The surface that this binder covered was mostly helical: a patch of leucine, isoleucine and tryptophan side chains, with a short loop alongside and lysines and arginines close by. It belonged to an AlpA family transcriptional regulator from Enterobacterales, and the binder was a helical minibinder of 94 residues.

The target sequence: MVTSNQPPAQDYPTLEDSIMTKNISLLDNQLVDMRFITKLTGLTDKWFYKLIKDELFPKPIKLGRSSRWKKSEVELWLQQRIADSRGH

The starting binder: SEEILIRFKQRVWGTVENVMEKAPSQAMKAINLYLEFTLGVAKAKSLDEIRRLGDSYLRNMRKYVKVSPELMNDFIRKFEPILEDFLRELDAAQ

Backbone model:
Amino acid sequence: MVTSNQPPAQDYPTLEDSIMTKNISLLDNQLVDMRFITKLTGLTDKWFYKLIKDELFPKPIKLGRSSRWKKSEVELWLQQRIADSRGH
Amino acid sequence: SEEILIRFKQRVWGTVENVMEKAPSQAMKAINLYLEFTLGVAKAKSLDEIRRLGDSYLRNMRKYVKVSPELMNDFIRKFEPILEDFLRELDAAQ
Repeated sequence: MVTSNQPPAQDYPTLEDSIMTKNISLLDNQLVDMRFITKLTGLTDKWFYKLIKDELFPKPIKLGRSSRWKKSEVELWLQQRIADSRGH
Repeated sequence: SEEILIRFKQRVWGTVENVMEKAPSQAMKAINLYLEFTLGVAKAKSLDEIRRLGDSYLRNMRKYVKVSPELMNDFIRKFEPILEDFLRELDAAQ
């Protein structure tokens, strides 16, 4: 049963990224929908559509009639909101 | 539990929406403080920590959200029982 068990070459993020999945998913290109965003934040979809119109939230990626966002963009937007709460 | 937290965030959001509707120039400040507070609550490890987060949230709302005293007092009056109900629900679920 012996195949060569060379460690796979890793072109992907390092161990740091694996550990940080719980903290920040900045390298994660997973797509999320409005239900995810409203559940995460507690804000209503009405407010997110207003924020998108005012260019205060990332624009959606359109997949036919569906709207999606990169999870990393949503998480960065949240971090910016927390940073801005402390700066002003 | 997760359901308890989701309902809490939605109820608090209702009070924040009222402030933003009556003081739209302050909306982003109110949103930012709400998100900081509710994300802090999601990470909190004790009821005492959640109560301290609530106290800090109210102080920051008073300090940074420039609205009439009447509107601020109305917000606080609606927020406080929502927080107390949440704390009771978490305590009962332990």

Every structure here was computed, and every effect on binding was a call made from how a predicted interface was rated, with nothing measured. Each step altered the parent sequence, meaning the best design up to that point, and was judged against it.

## Step 1: Leu35 to Phe

When we introduced Leu35 to Phe, what we saw was looser predicted binding. In the parent sequence, this leucine on the binder's second helix nestled among the target's Thr41, Leu43, Trp77, Leu78 and Arg81. With phenylalanine, the binder could no longer be placed reliably. Both side chains are hydrophobic, so the likely problem was shape, with a broad, rigid ring fitting poorly where a smaller branched group had sat. Leu35 stayed.

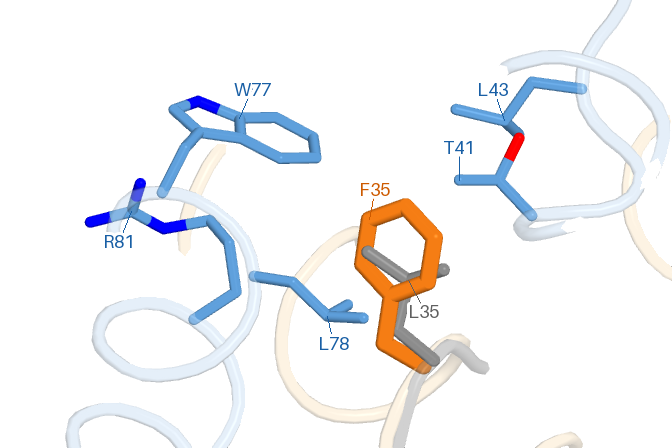
Leu35 to Phe, with the old side chain in gray, the new one in orange, and the target's Thr41, Leu43, Trp77, Leu78 and Arg81 in blue. Only one of the repeated predictions is pictured each time, with dashes for its possible hydrogen bonds; the text counts only contacts that most of the models share.

## Step 2: Ile31 to Lys

The short version for Ile31 to Lys: likely worse binding, by prediction. This isoleucine, also on the second helix, only grazed the target's Leu43 and Trp47, yet the lysine variant gave no trustworthy arrangement of the complex. Presumably a charge was costly so close to hydrophobic side chains, where it would have to give up water. The substitution was dropped.

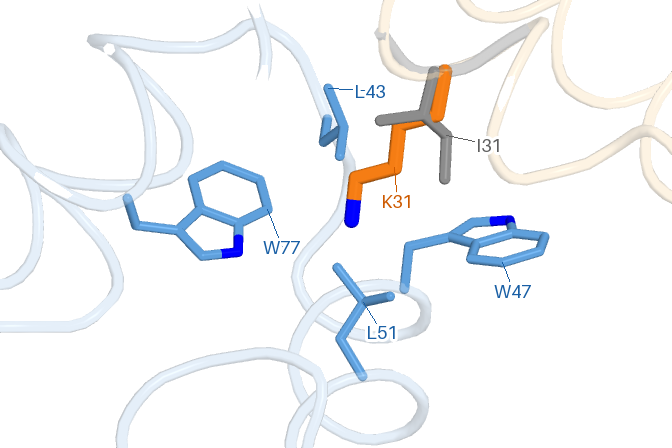
Ile31 to Lys, with the variant laid onto the earlier design's pose, near the target's Leu43, Trp47, Leu51 and Trp77.

## Step 3: Tyr64 to Arg

Next came the Tyr64 to Arg variant, and its modelled binding was on par with that of the parent sequence. From the binder's third helix, tyrosine had rested against the target's last residue, His88. Arginine instead made a hydrogen bond to the backbone of the target's Ser85. One peripheral contact seemed to be worth about as much as the other, and Tyr64 remained.

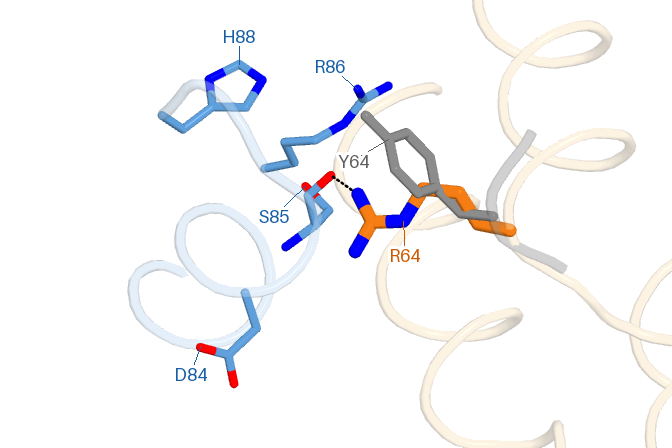
Tyr64 to Arg, beside the target's Asp84, Ser85, Arg86 and His88.

## Step 4: Tyr34 to Phe

For the Tyr34 to Phe variant, the predicted strength of binding persisted. On the second helix, tyrosine had leaned on the target's Leu43 and hydrogen bonded to the backbone of Thr41. Phenylalanine, lacking the hydroxyl, lost that bond but lay against the target's Gly42 and Leu43. This suggested that the ring mattered more than the hydroxyl. With no gain, the parent sequence kept Tyr34.

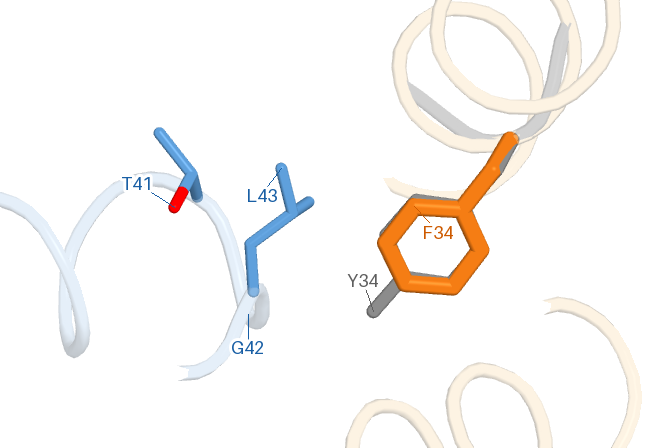
Tyr34 to Phe, with the old binder laid onto the new pose, next to the target's Thr41, Gly42 and Leu43.

## Step 5: Lys9 to Ile

With Lys9 to Ile introduced, we saw the computed binding loosen. Lysine had reached from the binder's first helix to hydrogen bond with the backbone of the target's Lys39 and Leu40, at the end of a helix. Backbone carbonyls in such places make good partners for an amino group. An isoleucine side chain cannot donate a hydrogen bond, which may be why this variant found no dependable position on the target. Lys9 was retained.

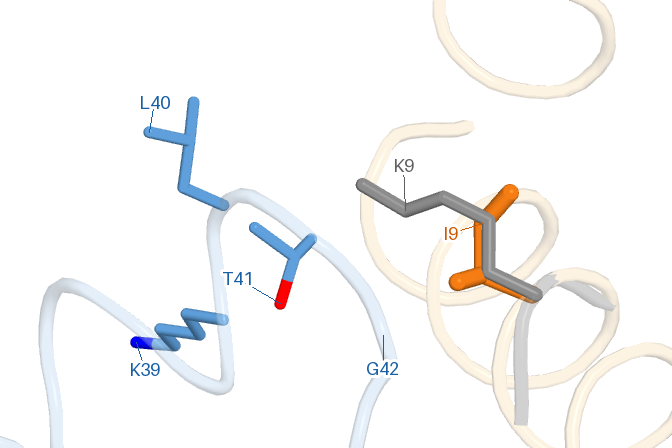
Lys9 to Ile, with the variant laid onto the earlier design's pose, by the target's Lys39, Leu40, Thr41 and Gly42.

## Step 6: Glu17 to Ser

In brief, for Glu17 to Ser: worse binding was expected. The glutamate, on the first helix, had both lain against the target's Trp47 and hydrogen bonded to it. The serine complex was too uncertain for its contacts to be read. Serine is polar too, but it was probably too short to span the gap, and Glu17 stayed.

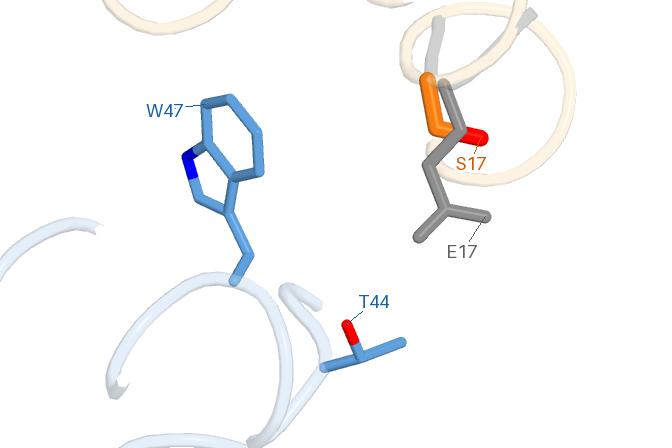
Glu17 to Ser, with the target's Thr44 and Trp47.

## Step 7: Trp13 to Gly

The variant assessed here was Trp13 to Gly, and its predicted binding was far stronger than that of the parent sequence. Tryptophan, on the first helix, had pressed against the target's Leu43 and Trp47, whereas glycine hardly brushed Gly42 and Leu43.

The interesting change came one helical turn away. The binder's Glu17 gave up its hydrogen bond to the target's Trp47, settled against Leu43 and Thr44, and gained a hydrogen bond to the Thr44 backbone. A reasonable reading was that the bulky indole, despite its own contacts, had kept the helix from seating well on the target's loop. Gly13 became part of the parent sequence.

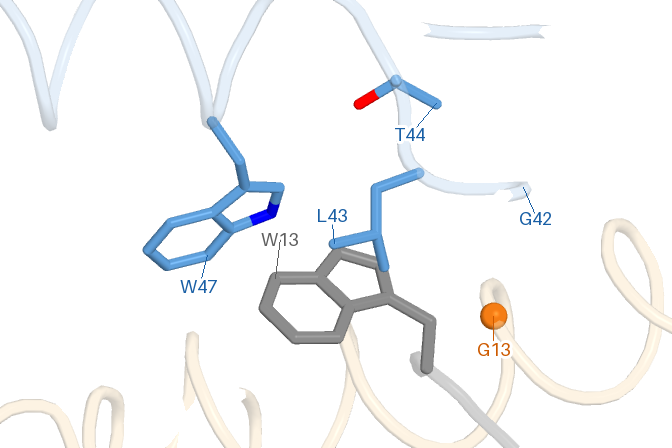
Trp13 to Gly, facing the target's Gly42, Leu43, Thr44 and Trp47.

## Step 8: Glu17 to Phe

For the Glu17 to Phe variant, the computed strength of binding shrank sharply. Glutamate had been touching the target's Leu43, Thr44 and Trp47, with hydrogen bonds to both the backbone and the side chain of Thr44. Phenylalanine lay against Lys46 and Trp47 and made neither bond.

Elsewhere, the binder's Val16 and Ile31 gained contact with the target's Trp47, and its Met20 with the target's Lys50, while its Tyr34 stopped packing against Thr41. The added hydrophobic contact apparently could not replace a polar anchor on the loop, and the substitution was discarded.

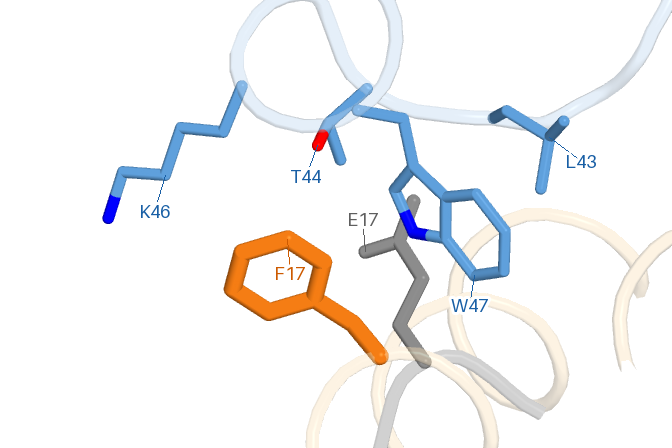
Glu17 to Phe, with the target's Leu43, Thr44, Lys46 and Trp47.

## Step 9: Ile50 to Glu

When we introduced Ile50 to Glu, we saw steady predicted binding. Neither side chain at this position on the binder's third helix made lasting contact with the target, which probably explained why so large a change in chemistry mattered so little. Ile50 stayed.

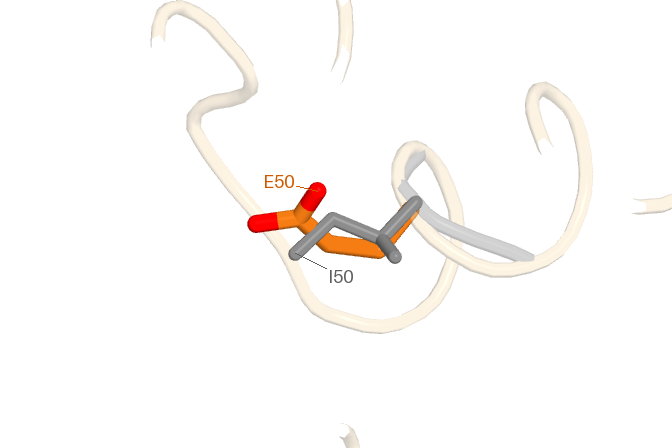
Ile50 to Glu, with the old binder laid onto the new pose and no target residue close enough to be drawn.

## Step 10: Glu36 to Asp and Leu39 to Met

The short version for Glu36 to Asp with Leu39 to Met: likely better binding, as modelled. Both sat on the second helix, facing the target's last helix. Aspartate, one carbon shorter than glutamate, kept the contact with the target's Ile82, the hydrogen bond to Ser85 and the salt bridge with Arg86, though it no longer packed against Ser85. In the parent sequence, leucine had touched only Ile82, while methionine reached the target's Leu78 too.

A shorter acid may have held the same partners with less flexibility to lose, and a longer hydrophobic chain may have fitted the surface better. Because they came together, neither could take the credit. Both were carried forward.

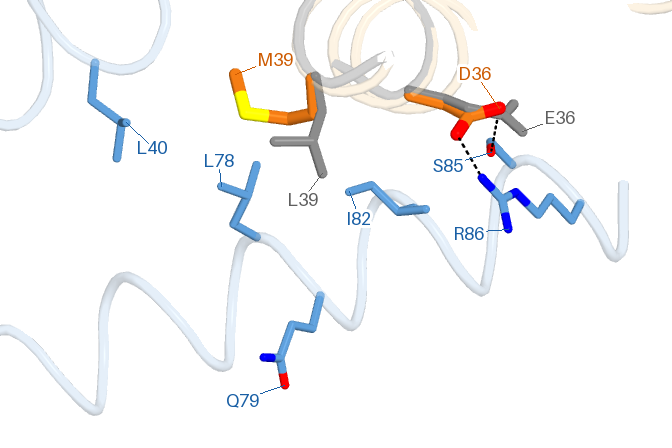
Glu36 to Asp and Leu39 to Met, near target residues including Leu78, Ile82, Ser85 and Arg86.

## Step 11: Lys9 to Glu and Asn32 to Met

This variant combined Lys9 to Glu with Asn32 to Met, and its expected binding was far weaker than that of the parent sequence. Lysine had bonded to the backbone of the target's Leu40. Asparagine, on the second helix, had hydrogen bonded to the target's Arg81 and rested on Arg81 and Ser85.

No convincing complex emerged for the variant. Glutamate, like isoleucine earlier, could not donate to a backbone carbonyl, and methionine lacked the polar amide. Either loss or both could have been responsible, and neither substitution was kept.

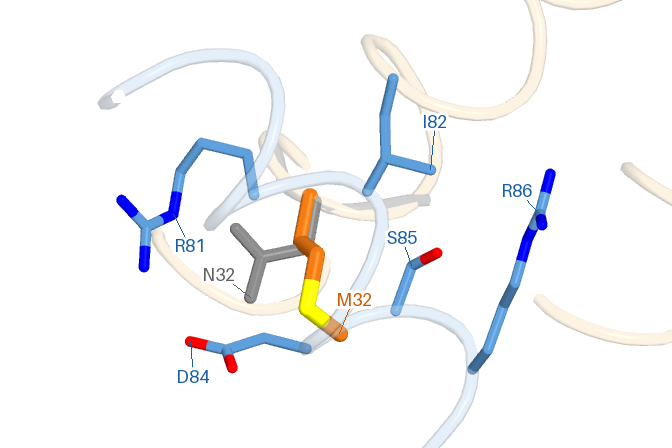
Asn32 to Met, with the variant laid onto the earlier design's pose, near the target's Arg81, Ile82, Asp84, Ser85 and Arg86.

## Step 12: Ile31 to Leu and Met39 to His

For the variant with Ile31 to Leu and Met39 to His, the modelled strength of binding held. Position 31 traded the target's Leu51 for Trp77, and histidine kept the target's Ile82 but lost Leu78. Packing also lapsed between the binder's Ile6 and the target's Lys39, and between the binder's Tyr34 and the target's Thr41. The contacts did not explain why these losses cost so little. The parent sequence stood.

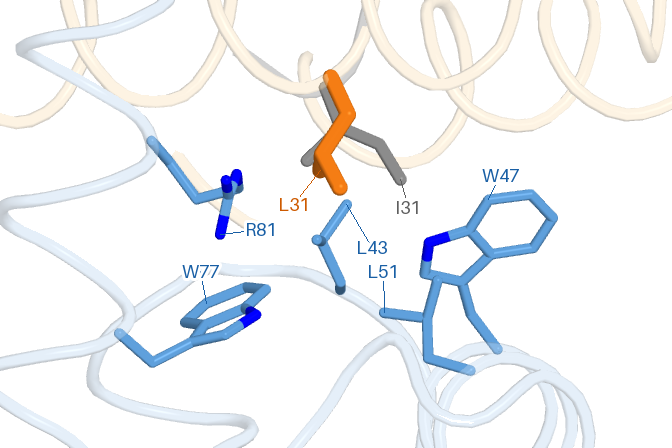
Ile31 to Leu, among the target's Leu43, Trp47, Leu51, Trp77 and Arg81.

## Step 13: Val19 to Leu

On introducing Val19 to Leu, we saw computed binding stay about level. Although this position lay on the binder's first helix, neither valine nor leucine consistently touched the target, so the extra carbon presumably had nothing to engage. Val19 remained.

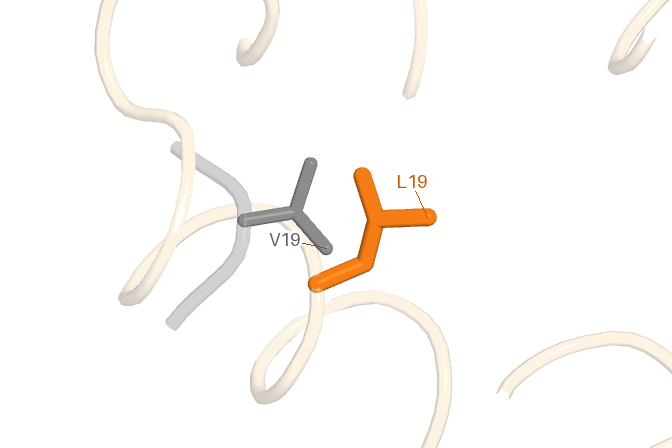
Val19 to Leu, with no target residue near enough to be drawn.

## Step 14: Glu17 to Gln and Ile31 to Val

In short, for Glu17 to Gln with Ile31 to Val: likely no change in predicted binding. Glutamine preserved the hydrogen bonds to the target's Thr44 and the contact with Leu43, though not the packing against Thr44 and Trp47. Valine touched the target's Trp47 in place of Leu51, and the binder's Glu21 lost its salt bridge to the target's Lys46.

Set beside serine and phenylalanine, glutamine suggested that position 17 depended on reach and hydrogen bonding more than on charge. The pair was not carried forward.

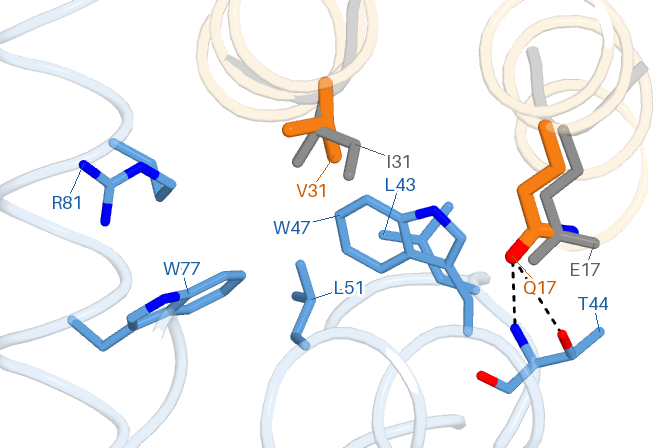
Glu17 to Gln and Ile31 to Val, with target residues including Leu43, Thr44, Trp47 and Leu51.

## Step 15: Gly13 to Asn

It was then the turn of Gly13 to Asn, whose predicted binding was far weaker than that of the parent sequence. Where glycine had only skimmed the target's Gly42 and Leu43, asparagine sat against both and hydrogen bonded to the Gly42 backbone. However, the binder's Glu17 lost the target's Leu43, and its Ile31 lost the target's Leu51. As with tryptophan, a side chain here seemed to buy local contacts at the expense of the wider fit. Gly13 stayed.

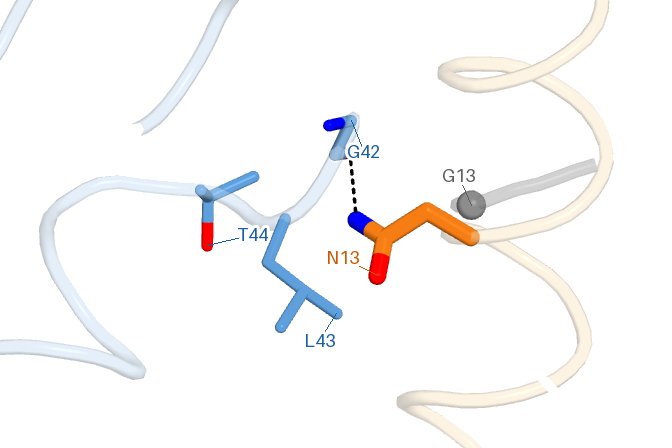
Gly13 to Asn, beside the target's Gly42, Leu43 and Thr44.

## Step 16: Arg62 to Lys and Glu80 to Lys

For the variant with Arg62 to Lys and Glu80 to Lys, the expected strength of binding persisted. These positions, on the binder's third and fourth helices, had no stable contact with the target before or after, which was probably why even a charge reversal was tolerated. Neither substitution was adopted.

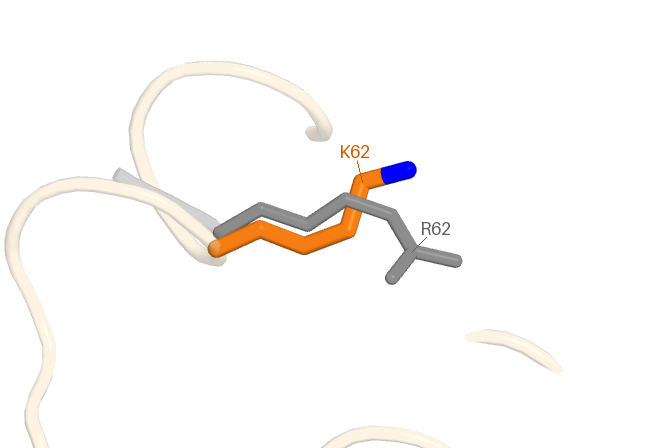
Arg62 to Lys and Glu80 to Lys, with no target residue close enough to appear.

## What this target wanted from a binder

The best design overall carried Trp13 to Gly, Glu36 to Asp and Leu39 to Met. Its predicted binding was far better than that of the start, and its interface was modelled with confidence.

The final sequence: SEEILIRFKQRVGGTVENVMEKAPSQAMKAINLYLDFTMGVAKAKSLDEIRRLGDSYLRNMRKYVKVSPELMNDFIRKFEPILEDFLRELDAAQ

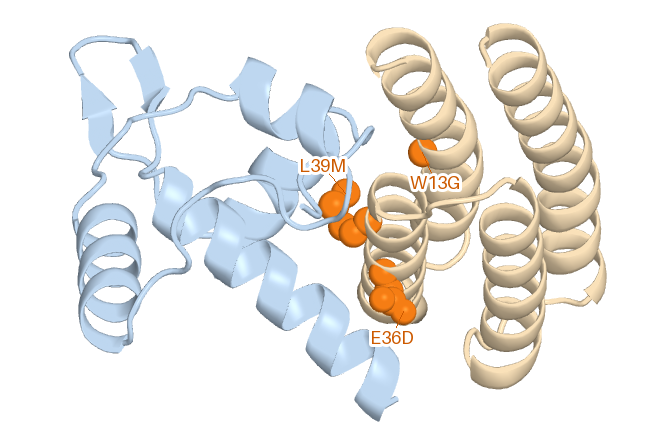
The whole final complex, with the target in pale blue, the binder in pale orange, and the side chains that differ from the start as orange spheres.

On the binder's first helix, the predictions favored a close, polar fit to the target's loop and the helix end before it. That meant a donor such as Lys9 for the target's backbone, glycine at position 13 to leave room, and a long hydrogen-bonding side chain at position 17, glutamate or probably glutamine, for the target's Thr44.

On the second helix, they favored leucine at position 35 among the target's Thr41, Trp77, Leu78 and Arg81, an aliphatic residue at 31 and an aromatic ring at 34. Asp36 and Met39 were favored as a pair against the target's last helix. Asn32 supplied a hydrogen bond to the target's Arg81, though its worth was never tested alone.

The things to avoid, by these predictions, were tryptophan or asparagine at binder position 13, loss of the donor at 9, a short or aromatic residue at 17, lysine at 31 and phenylalanine at 35. Substitutions away from the interface made little difference, and at position 13 the residue that touched the target least was the one the predictions favored most.